# Reading a nanobody interface on PqqD

The surface this nanobody covers on PqqD, an alphaproteobacterial peptide chaperone for pyrroloquinoline quinone biosynthesis, spans a strand, a short loop and neighbouring helices. It mixes hydrophobic side chains with charged ones. All structures and outcomes here are model predictions, untested by experiment.

Target: MTAQAPIGSDSKPRLPRGVRLKYDETRGEWLLLAPERVIKLDSIAVEILKRCDGNAGFDAIVDDLVAQFSAERGRVETDVRALLGELAAKRMVDL

Starting nanobody: QVQLQESGGGLVQPGGSLRLSCAASGTRSLFTSMGWYRQAPGKERELVASIFGTVFTFYAESVEGRFTISRDNVKNTLYLQMNSLKPEDTAMYYCRDDEYESWGQGTQVTVSS

Predicted starting complex, target first:
């Protein structure tokens, strides 16, 4: 068995049941809502999480963000992996 | 809580360069951006540049192509490289952490012939 990064290329990230994105019109900010916590999100984090629909694979998500932001793929992959890893550790993303 | 400390400001001639640093102490999440703002006398504080992660950057139109924001996650430090400086860049520059809505004390940049 080969040791792998926590997020494989065929992983299909999604928001678990009870976790959703919400724009707070009063404060003008995005939130990630879960039963036990609320996390303030930057708009870029929202762009990443909108693509976590349980259908797109990890590499496809990264490729799409690279295209949208015209950014270096290795750095985009690193940033996305770090974000999703932290959220998965908080059980706010299923990988 | 995060504490922010800016440095690197100073007096420079038009066309010159400066590099600002913002040292952050404390624990930060990966869910929000950091940014550089500036305030000239008599004006509102305005966004200059922001960064999410290490690669997702945004710039005010007035500085695009001249300024570069970057971040060293190991040192927990935010940078602003300012090239081709103009007198209108004269302002107090502030570092901001969007998660805690924290500001540094500011560092003065003065561009004068």
């Amino acid at each position: 068995m080969t040791a792998q990064a926590p997020i494989g290329s065929d992983s299909k990230p999604r928001l678990p049941r009870g976790v959703r994105l919400k724009y707070d019109e009063t404060r003008g900010e995005w939130l990630l809502l879960a039963p036990e916590r609320v996390i303030k999100l930057d708009s870029i984090a929202v762009e990443i999480l909108k693509r976590c629909d349980g259908n797109a694979g990890f590499d496809a998500i990264v490729d799409d963000l690279v295209a949208q932001f015209s950014a270096e793929r290795g750095r985009v992959e690193t940033d996305v992996r770090a974000l999703l890893g932290e959220l998965a550790a908080k059980r706010m993303v299923d990988l | 809580q995060v504490q922010l400390q800016e440095s690197g400001g100073g007096l420079v001639q038009p066309g010159g360069s400066l590099r600002l640093s913002c040292a952050a102490s404390g624990t930060r999440s990966l869910f929000t951006s950091m940014g550089w703002y500036r305030q000239a006398p008599g004006k509102e504080r305005e966004l200059v540049a922001s960064i999410f992660g290490t690669v997702f950057t945004f710039y005010a139109e007035s500085v695009e192509g001249r300024f570069t924001i970057s971040r060293d996650n190991v040192k927990n430090t935010l940078y602003l490289q300012m090239n081709s400086l103009k007198p209108e860049d004269t302002a107090m520059y502030y570092c901001r952490d969007d998660e805690y809505e924290s500001w540094g004390q500011g560092t003065q940049v003065t561009v004068s012939s």

Numbering runs sequentially along each chain, without an antibody numbering scheme. Edited residues belong to the binder, and the partners they touch belong to the target. Each trial modifies the current lead, initially the starting nanobody, and edits carry forward only if they improve on it.

## 1. F52V

The binder's Phe52, in CDR2, rests against the target's Asp42, Ile44, Ala45 and Leu83. Is F52V predicted to make the binder engage the target more strongly?

No, far less strongly. The model finds no reliable placement for the variant. Valine is hydrophobic too, but probably too short to fill the ring's space.

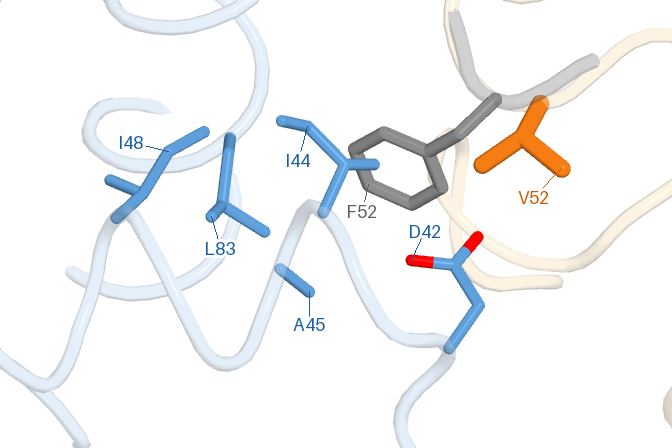
F52V beside target Asp42, Ile44, Ala45, Ile48 and Leu83, with the old side chain gray, the new one orange and target residues blue. Dashes in these pictures mark polar contacts in a single prediction; some don't hold up in repeat predictions, and the text doesn't count them.

## 2. R28I

Arg28, in CDR1, has no lasting contact with the target. Is the R28I variant predicted to bind more tightly or more loosely than the current lead?

More tightly, so it becomes the lead. Ile28 also has no stable partner, and the binder's Phe58 loses its packing on target Ile44 and Phe69. The contacts do not explain the gain.

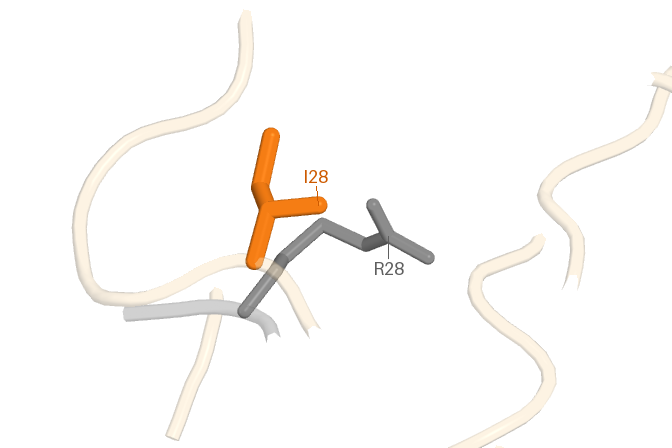
R28I, with no target residue near enough to draw.

## 3. F31Y, S33Q, T54G, D98N

In CDR1, Phe31 nestles among target Ile39, Leu41, Leu83, Glu86, Leu87 and Lys90, and Ser33 hydrogen-bonds to Asp42. Thr54 in CDR2 bonds to Arg75 and Asp79, while the backbone of Asp98 in CDR3 bonds to Lys40. Do these edits improve predicted affinity?

No, it drops sharply, and no convincing complex emerges. Lengthening residue 33 and removing the hydroxyl at 54 may disrupt hydrogen bonds, but no edit is isolated.

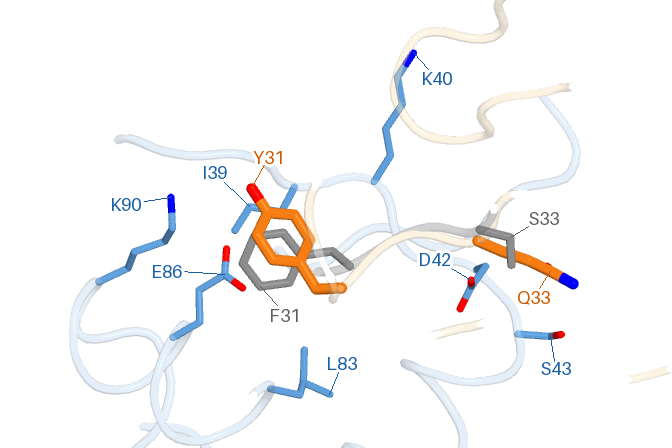
F31Y and S33Q near target Ile39, Asp42, Leu83 and Glu86.

## 4. T32N, S33G, T54S, D98N

Thr32, in CDR1, lies against target Lys40 and Leu41, while Ser33, Thr54 and Asp98 bond to Asp42, Asp79 and Lys40 respectively. Should we expect these edits to boost binding?

No, expect a steep decline. The binder's position becomes uncertain. Glycine removes the hydroxyl at 33, and both threonines lose their methyl groups, any of which might loosen the fit.

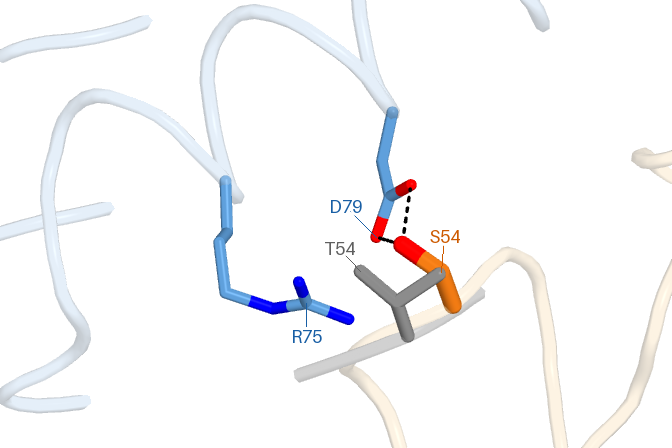
T54S beside target Arg75 and Asp79.

## 5. F31G, T32R, S33N, G53S

Phe31, Thr32 and Ser33 follow the target from Ile39 to Asp42, and Gly53 in CDR2 grazes Asp79. Will this variant engage the target more strongly in the model?

No, much less strongly, with no dependable docking arrangement. Arginine near target Lys40 could bring repulsion, though the other edits may matter as much.

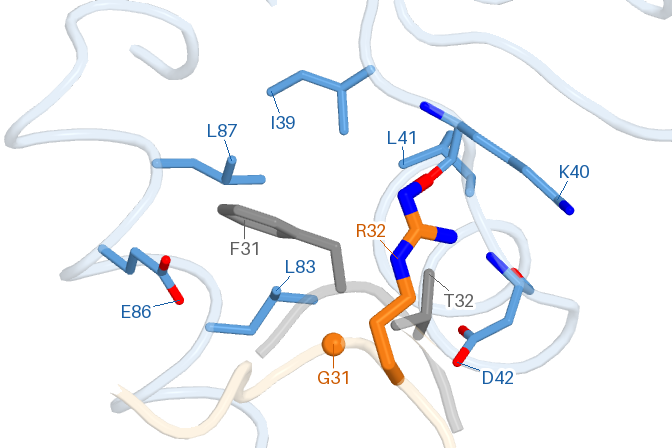
F31G and T32R near target Ile39, Lys40, Leu41 and Asp42.

## 6. E99Y

Glu99, in CDR3, only brushes target Lys40. Does E99Y make predicted binding tighter or looser?

Tighter, and the edit joins R28I in the lead. Tyr99 packs against Lys40 and bonds to it through the backbone, while the binder's Ser33 gains a backbone hydrogen bond to Asp42. A broad ring against lysine's hydrocarbon stem seems to serve better here than an opposite charge.

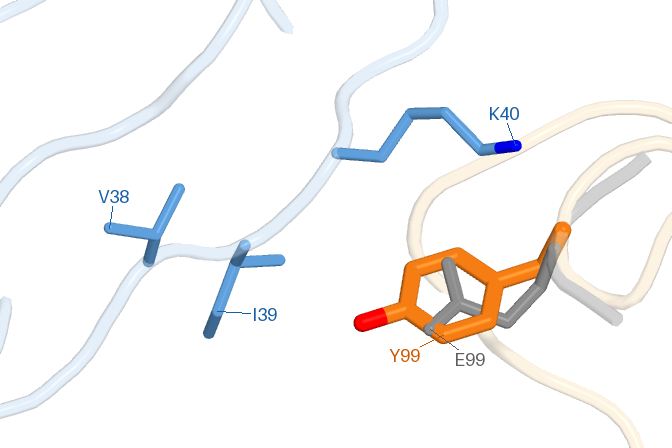
E99Y beside target Val38, Ile39 and Lys40.

## 7. T32S

Thr32 now fits against target Lys40, Leu41 and Asp42. Does T32S improve computed affinity?

No, it falls, and threonine stays. Ser32 only skims Lys40 and Asp42 and no longer packs on Leu41. Both residues have a hydroxyl, so threonine's methyl group probably supplies the close fit.

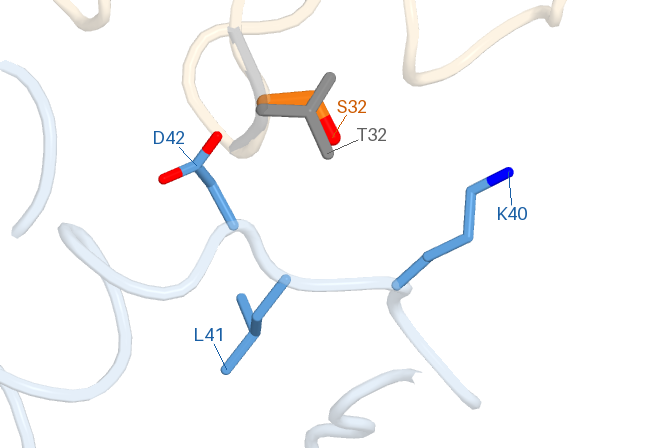
T32S beside target Lys40, Leu41 and Asp42.

## 8. F31A, T32S, S33I, Y99T

Phe31 sits among the target's hydrophobic side chains, Thr32 and Tyr99 lie against Lys40, and Ser33 bonds to Asp42. Is a boost in binding expected from these edits?

No, a large decline is, and the model cannot settle on a complex. T32S is already unfavorable alone, and isoleucine cannot make serine's side-chain hydrogen bond. The effect of F31A cannot be separated out.

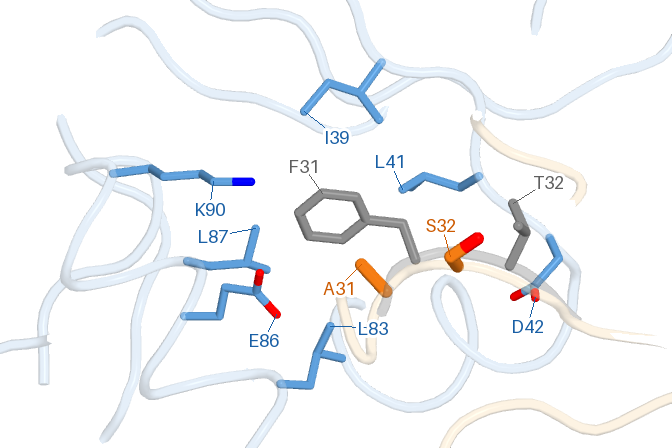
F31A and T32S near target Ile39, Leu41, Asp42 and Leu83.

## 9. Y99I

Tyr99 meets target Lys40 through both packing and a backbone hydrogen bond. Is Y99I predicted to strengthen engagement?

No, it weakens it greatly. Ile99 still packs on Lys40, but the hydrogen bond disappears. The binder's Thr32 loses its packing on Lys40 and Leu41, and Ser33 its backbone bond to Asp42, although Phe58 regains Ile44 and Phe69. Hydrophobicity alone seems insufficient, and the branched shape may shift the binder away from the strand.

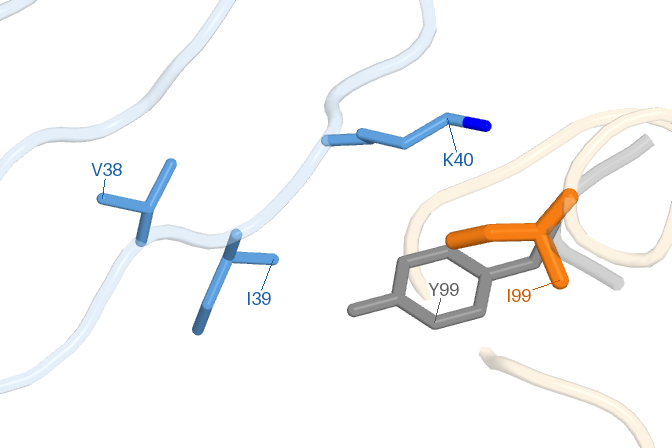
Y99I beside target Val38, Ile39 and Lys40.

## 10. F31M, S33T, F52V, F56L

Phe31 touches target Leu41 and Leu83, Ser33 bonds to Asp42, and Phe52 covers Ile44 and Ala45. Phe56, in CDR2, lies against Ile44, Phe69, Val76 and Asp79. Should this variant bind more tightly or more loosely in the model?

Far more loosely, with no trustworthy placement. F52V has that effect alone, so the result says little about its companions.

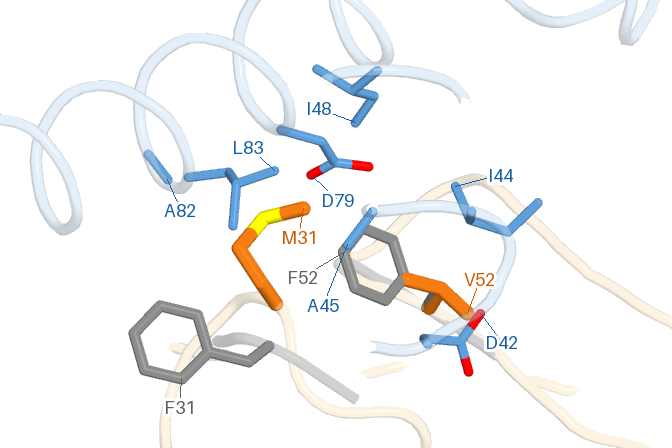
F31M and F52V laid onto the earlier design's pose, near target Asp42, Ile44, Ala45 and Leu83.

## 11. L30I, F31M, S33N, Y99F

Leu30, in CDR1, leans on target Ala82 and Glu86, with Phe31 beside it on Leu83. Ser33 bonds to Asp42, and Tyr99 to Lys40. Do these substitutions raise predicted affinity?

No, it falls steeply, and the binding geometry is unresolved. Each swap looks conservative, but their changes in shape may add up. The value of tyrosine's hydroxyl remains unknown.

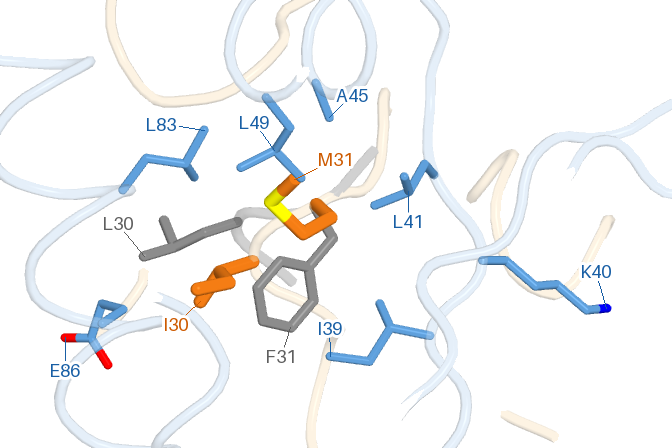
F31M and L30I near target Ile39, Leu41, Leu83 and Glu86.

## 12. G53E

Gly53 makes only glancing contact with target Asp79. Should we expect G53E to boost binding?

No, expect a severe decline, with no credible complex. Glutamate probably brings both crowding and negative charge next to Asp79, and the CDR2 turn may also depend on glycine's flexibility.

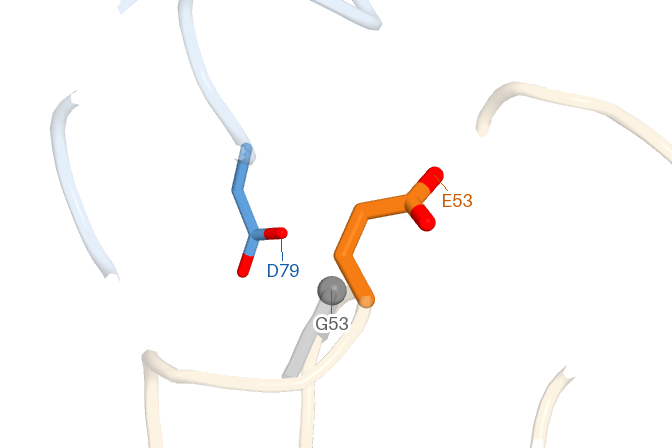
G53E beside target Asp79.

## 13. Y99H

The ring of Tyr99 lies along target Lys40, to which its backbone also bonds. Will Y99H give stronger engagement in the model?

No, far weaker. His99 hardly reaches Lys40, and the hydrogen bond is gone. The binder's Thr32 also loses Leu41, and Ser33 its backbone bond to Asp42. Taken with the glutamate and isoleucine results, this suggests that the site prefers a large, flat ring to just any aromatic or hydrophobic group.

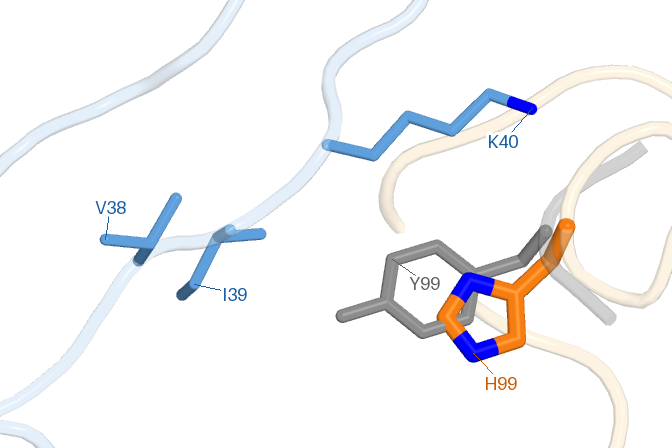
Y99H beside target Val38, Ile39 and Lys40.

## 14. L30P, F56H, D98L, Y99H

Leu30 touches target Ala82 and Glu86, Phe56 covers Ile44, Phe69 and Val76, and Asp98 and Tyr99 bond to Lys40. Is tighter or looser binding predicted for this variant?

Much looser, and the model cannot place the binder with confidence. Y99H is damaging by itself, while proline may distort CDR1 and His56 may be too polar for its surroundings.

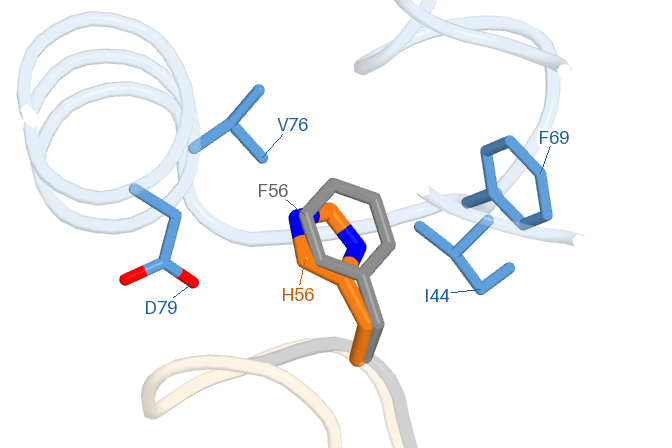
F56H laid onto the earlier design's pose, beside target Ile44, Phe69, Val76 and Asp79.

## 15. L30F, F31A, V55A, E101D

Leu30 rests on target Ala82 and Glu86. Phe31 packs among Ile39, Leu41, Leu83 and their neighbours, and pairs backbone to backbone with Asp42. Val55 in CDR2 touches Ala71, Arg75 and Val76, and Glu101 in CDR3 forms salt bridges with Arg27 and Lys40 while lying near Glu29. Do these edits improve computed affinity?

Yes, it improves, and all four enter the lead. Phe30 packs on Ala82 and makes a backbone bond to Glu86. Ala31 gives up the ring's packing but keeps the Asp42 pairing. Ala55 retains Arg75, Val76 and a backbone bond to Asp79, and Asp101 keeps the Lys40 bridge without the nearby like charge of Glu29.

Elsewhere, the binder's Ser29 gains a hydrogen bond to Glu86 and Phe52 reaches Ile48, while Ser33 loses its backbone bond to Asp42 and Thr54 its packing on Asp79. The binder may be settling into a better fit. No single edit can take the credit, but the ring at 31 is dispensable in this combination.

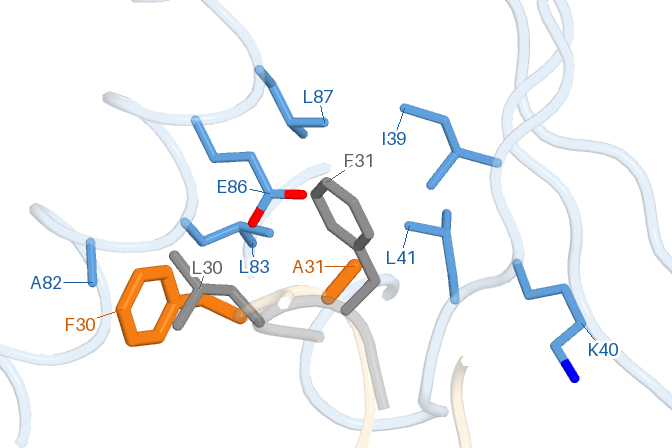
F31A and L30F near target Ile39, Leu41, Ala82, Leu83 and Glu86.

## 16. T32L, G53N, T54I, F56Y

Thr32 sits along target Lys40, Leu41 and Asp42. Gly53 skims Asp79, Thr54 hydrogen-bonds to it, and Phe56 lies against Ile44, Phe69 and Val76. Are these edits expected to boost binding?

No, a large decline is expected, with no well-defined complex. Every replacement adds bulk, and isoleucine removes a hydroxyl that bonds to Asp79, so crowding and lost bonding are both plausible.

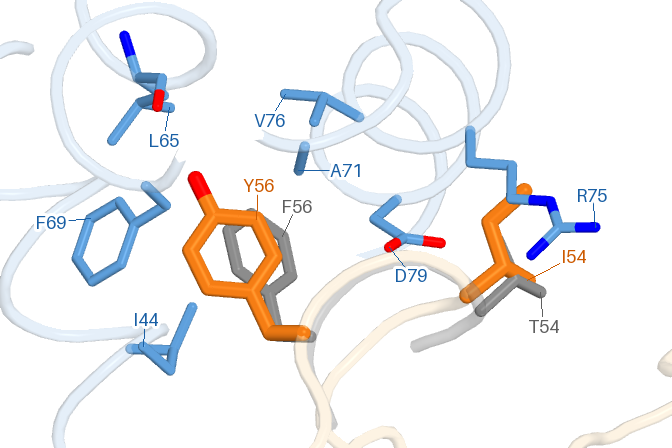
T54I and F56Y laid onto the earlier design's pose, near target Ile44, Phe69, Arg75 and Asp79.

## 17. S29N, F52I, T54S, A55G

Ser29, in CDR1, bonds to target Glu86, and Phe52 covers Asp42, Ile44, Ala45 and Ile48. Thr54 and Ala55 touch Arg75 and bond to Asp79. Is this variant predicted to engage the target more strongly?

No, far less strongly, and its position is uncertain. Like valine, isoleucine may be a poor substitute for the ring at 52, though the accompanying edits cloud that inference.

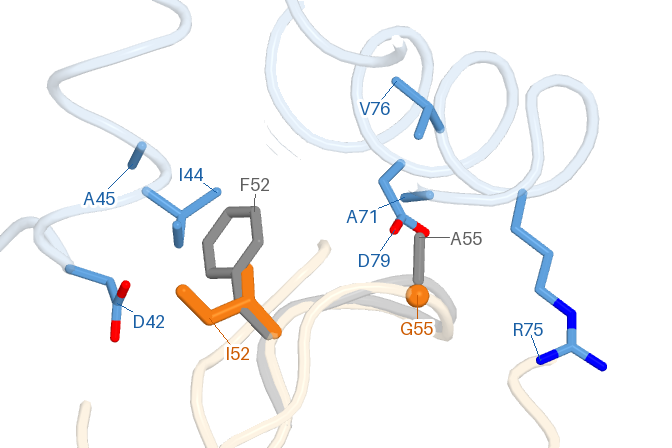
F52I and A55G laid onto the earlier design's pose, near target Ile44, Ala45, Arg75 and Val76.

## 18. D98F

Asp98 bonds through its backbone to target Lys40, with its charge close to the similarly negative Asp42. Does D98F tighten or loosen predicted binding?

It loosens it greatly. Phe98 makes only slight contact with Lys40. The binder's Thr32 loses its packing on Lys40 and Leu41, and Asp101 loses its salt bridge. The bulky ring probably rearranges CDR3, outweighing any relief from repulsion.

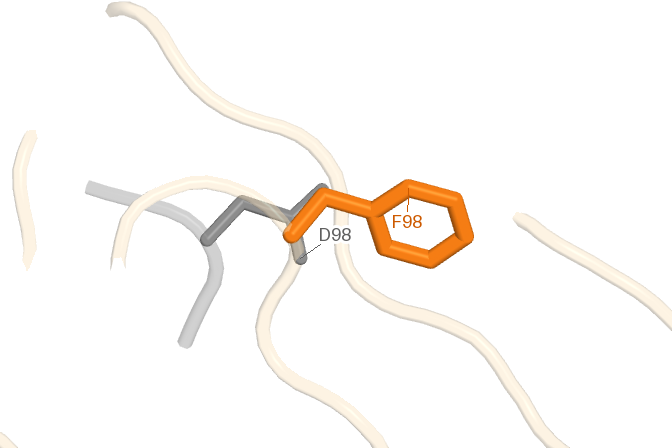
D98F, with no target residue near enough to draw.

## 19. F30Y, F52L, T54S, Y99K

Phe30 touches target Ala82 and Glu86, Phe52 covers Ile44, Ala45 and Ile48, Thr54 bonds to Asp79, and Tyr99 lies along Ile39 and Lys40. Do these edits improve affinity in the model?

No, it drops sharply, and no reliable complex results. Likely contributors are the loss of the rings at 52 and 99 and a new positive charge beside target Lys40.

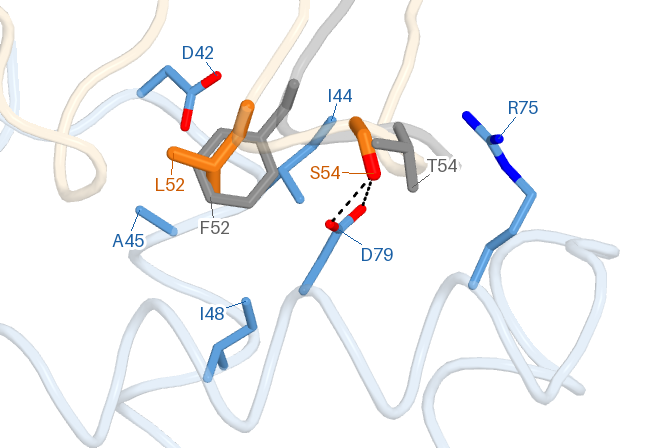
F52L and T54S near target Ile44, Ala45, Ile48, Arg75 and Asp79.

## What this target wants from a binder

The best design comes from trial 15 and carries R28I, L30F, F31A, V55A, E99Y and E101D. Its interface is modelled with confidence, and it is predicted to bind far better than the starting nanobody.

Final nanobody: QVQLQESGGGLVQPGGSLRLSCAASGTISFATSMGWYRQAPGKERELVASIFGTAFTFYAESVEGRFTISRDNVKNTLYLQMNSLKPEDTAMYYCRDDYYDSWGQGTQVTVSS

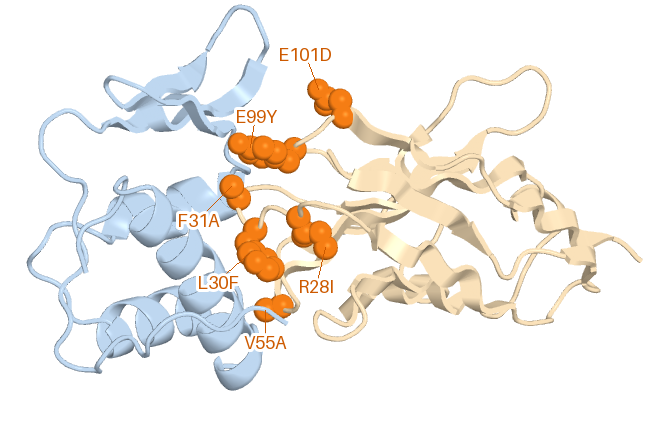
The final complex, with the target pale blue, the binder pale orange and side chains that differ from the start as orange spheres.

Along the target's Ile39 to Asp42 stretch, the predictions favor backbone hydrogen bonds from binder positions 31, 98 and 99, supported by well-fitted side chains. These are threonine at 32, a large tyrosine ring at 99 and a compact aspartate at 98. Ser33 bonds to target Asp42, and an acidic residue at 101 pairs with Lys40. Position 31 can be as small as alanine, at least alongside Phe30 and the other edits made with it.

On the helices, the predictions favor phenylalanine at binder position 52, over target Ile44, Ala45 and Ile48. The binder's Phe56 covers Ile44, Phe69 and Val76, while Gly53, Thr54 and Ala55 fit closely around Asp79. Its Ser29 and Phe30 hold the edge at Glu86 and Ala82. Apart from 52 and 53, these preferences rest on contacts and combined edits, so they are less certain.

The predictions argue against shrinking residues 32, 52 or 99, placing an acid at 53, or putting a bulky ring at 98. They also advise caution in changing several contact residues at once, which here usually leaves no convincing complex.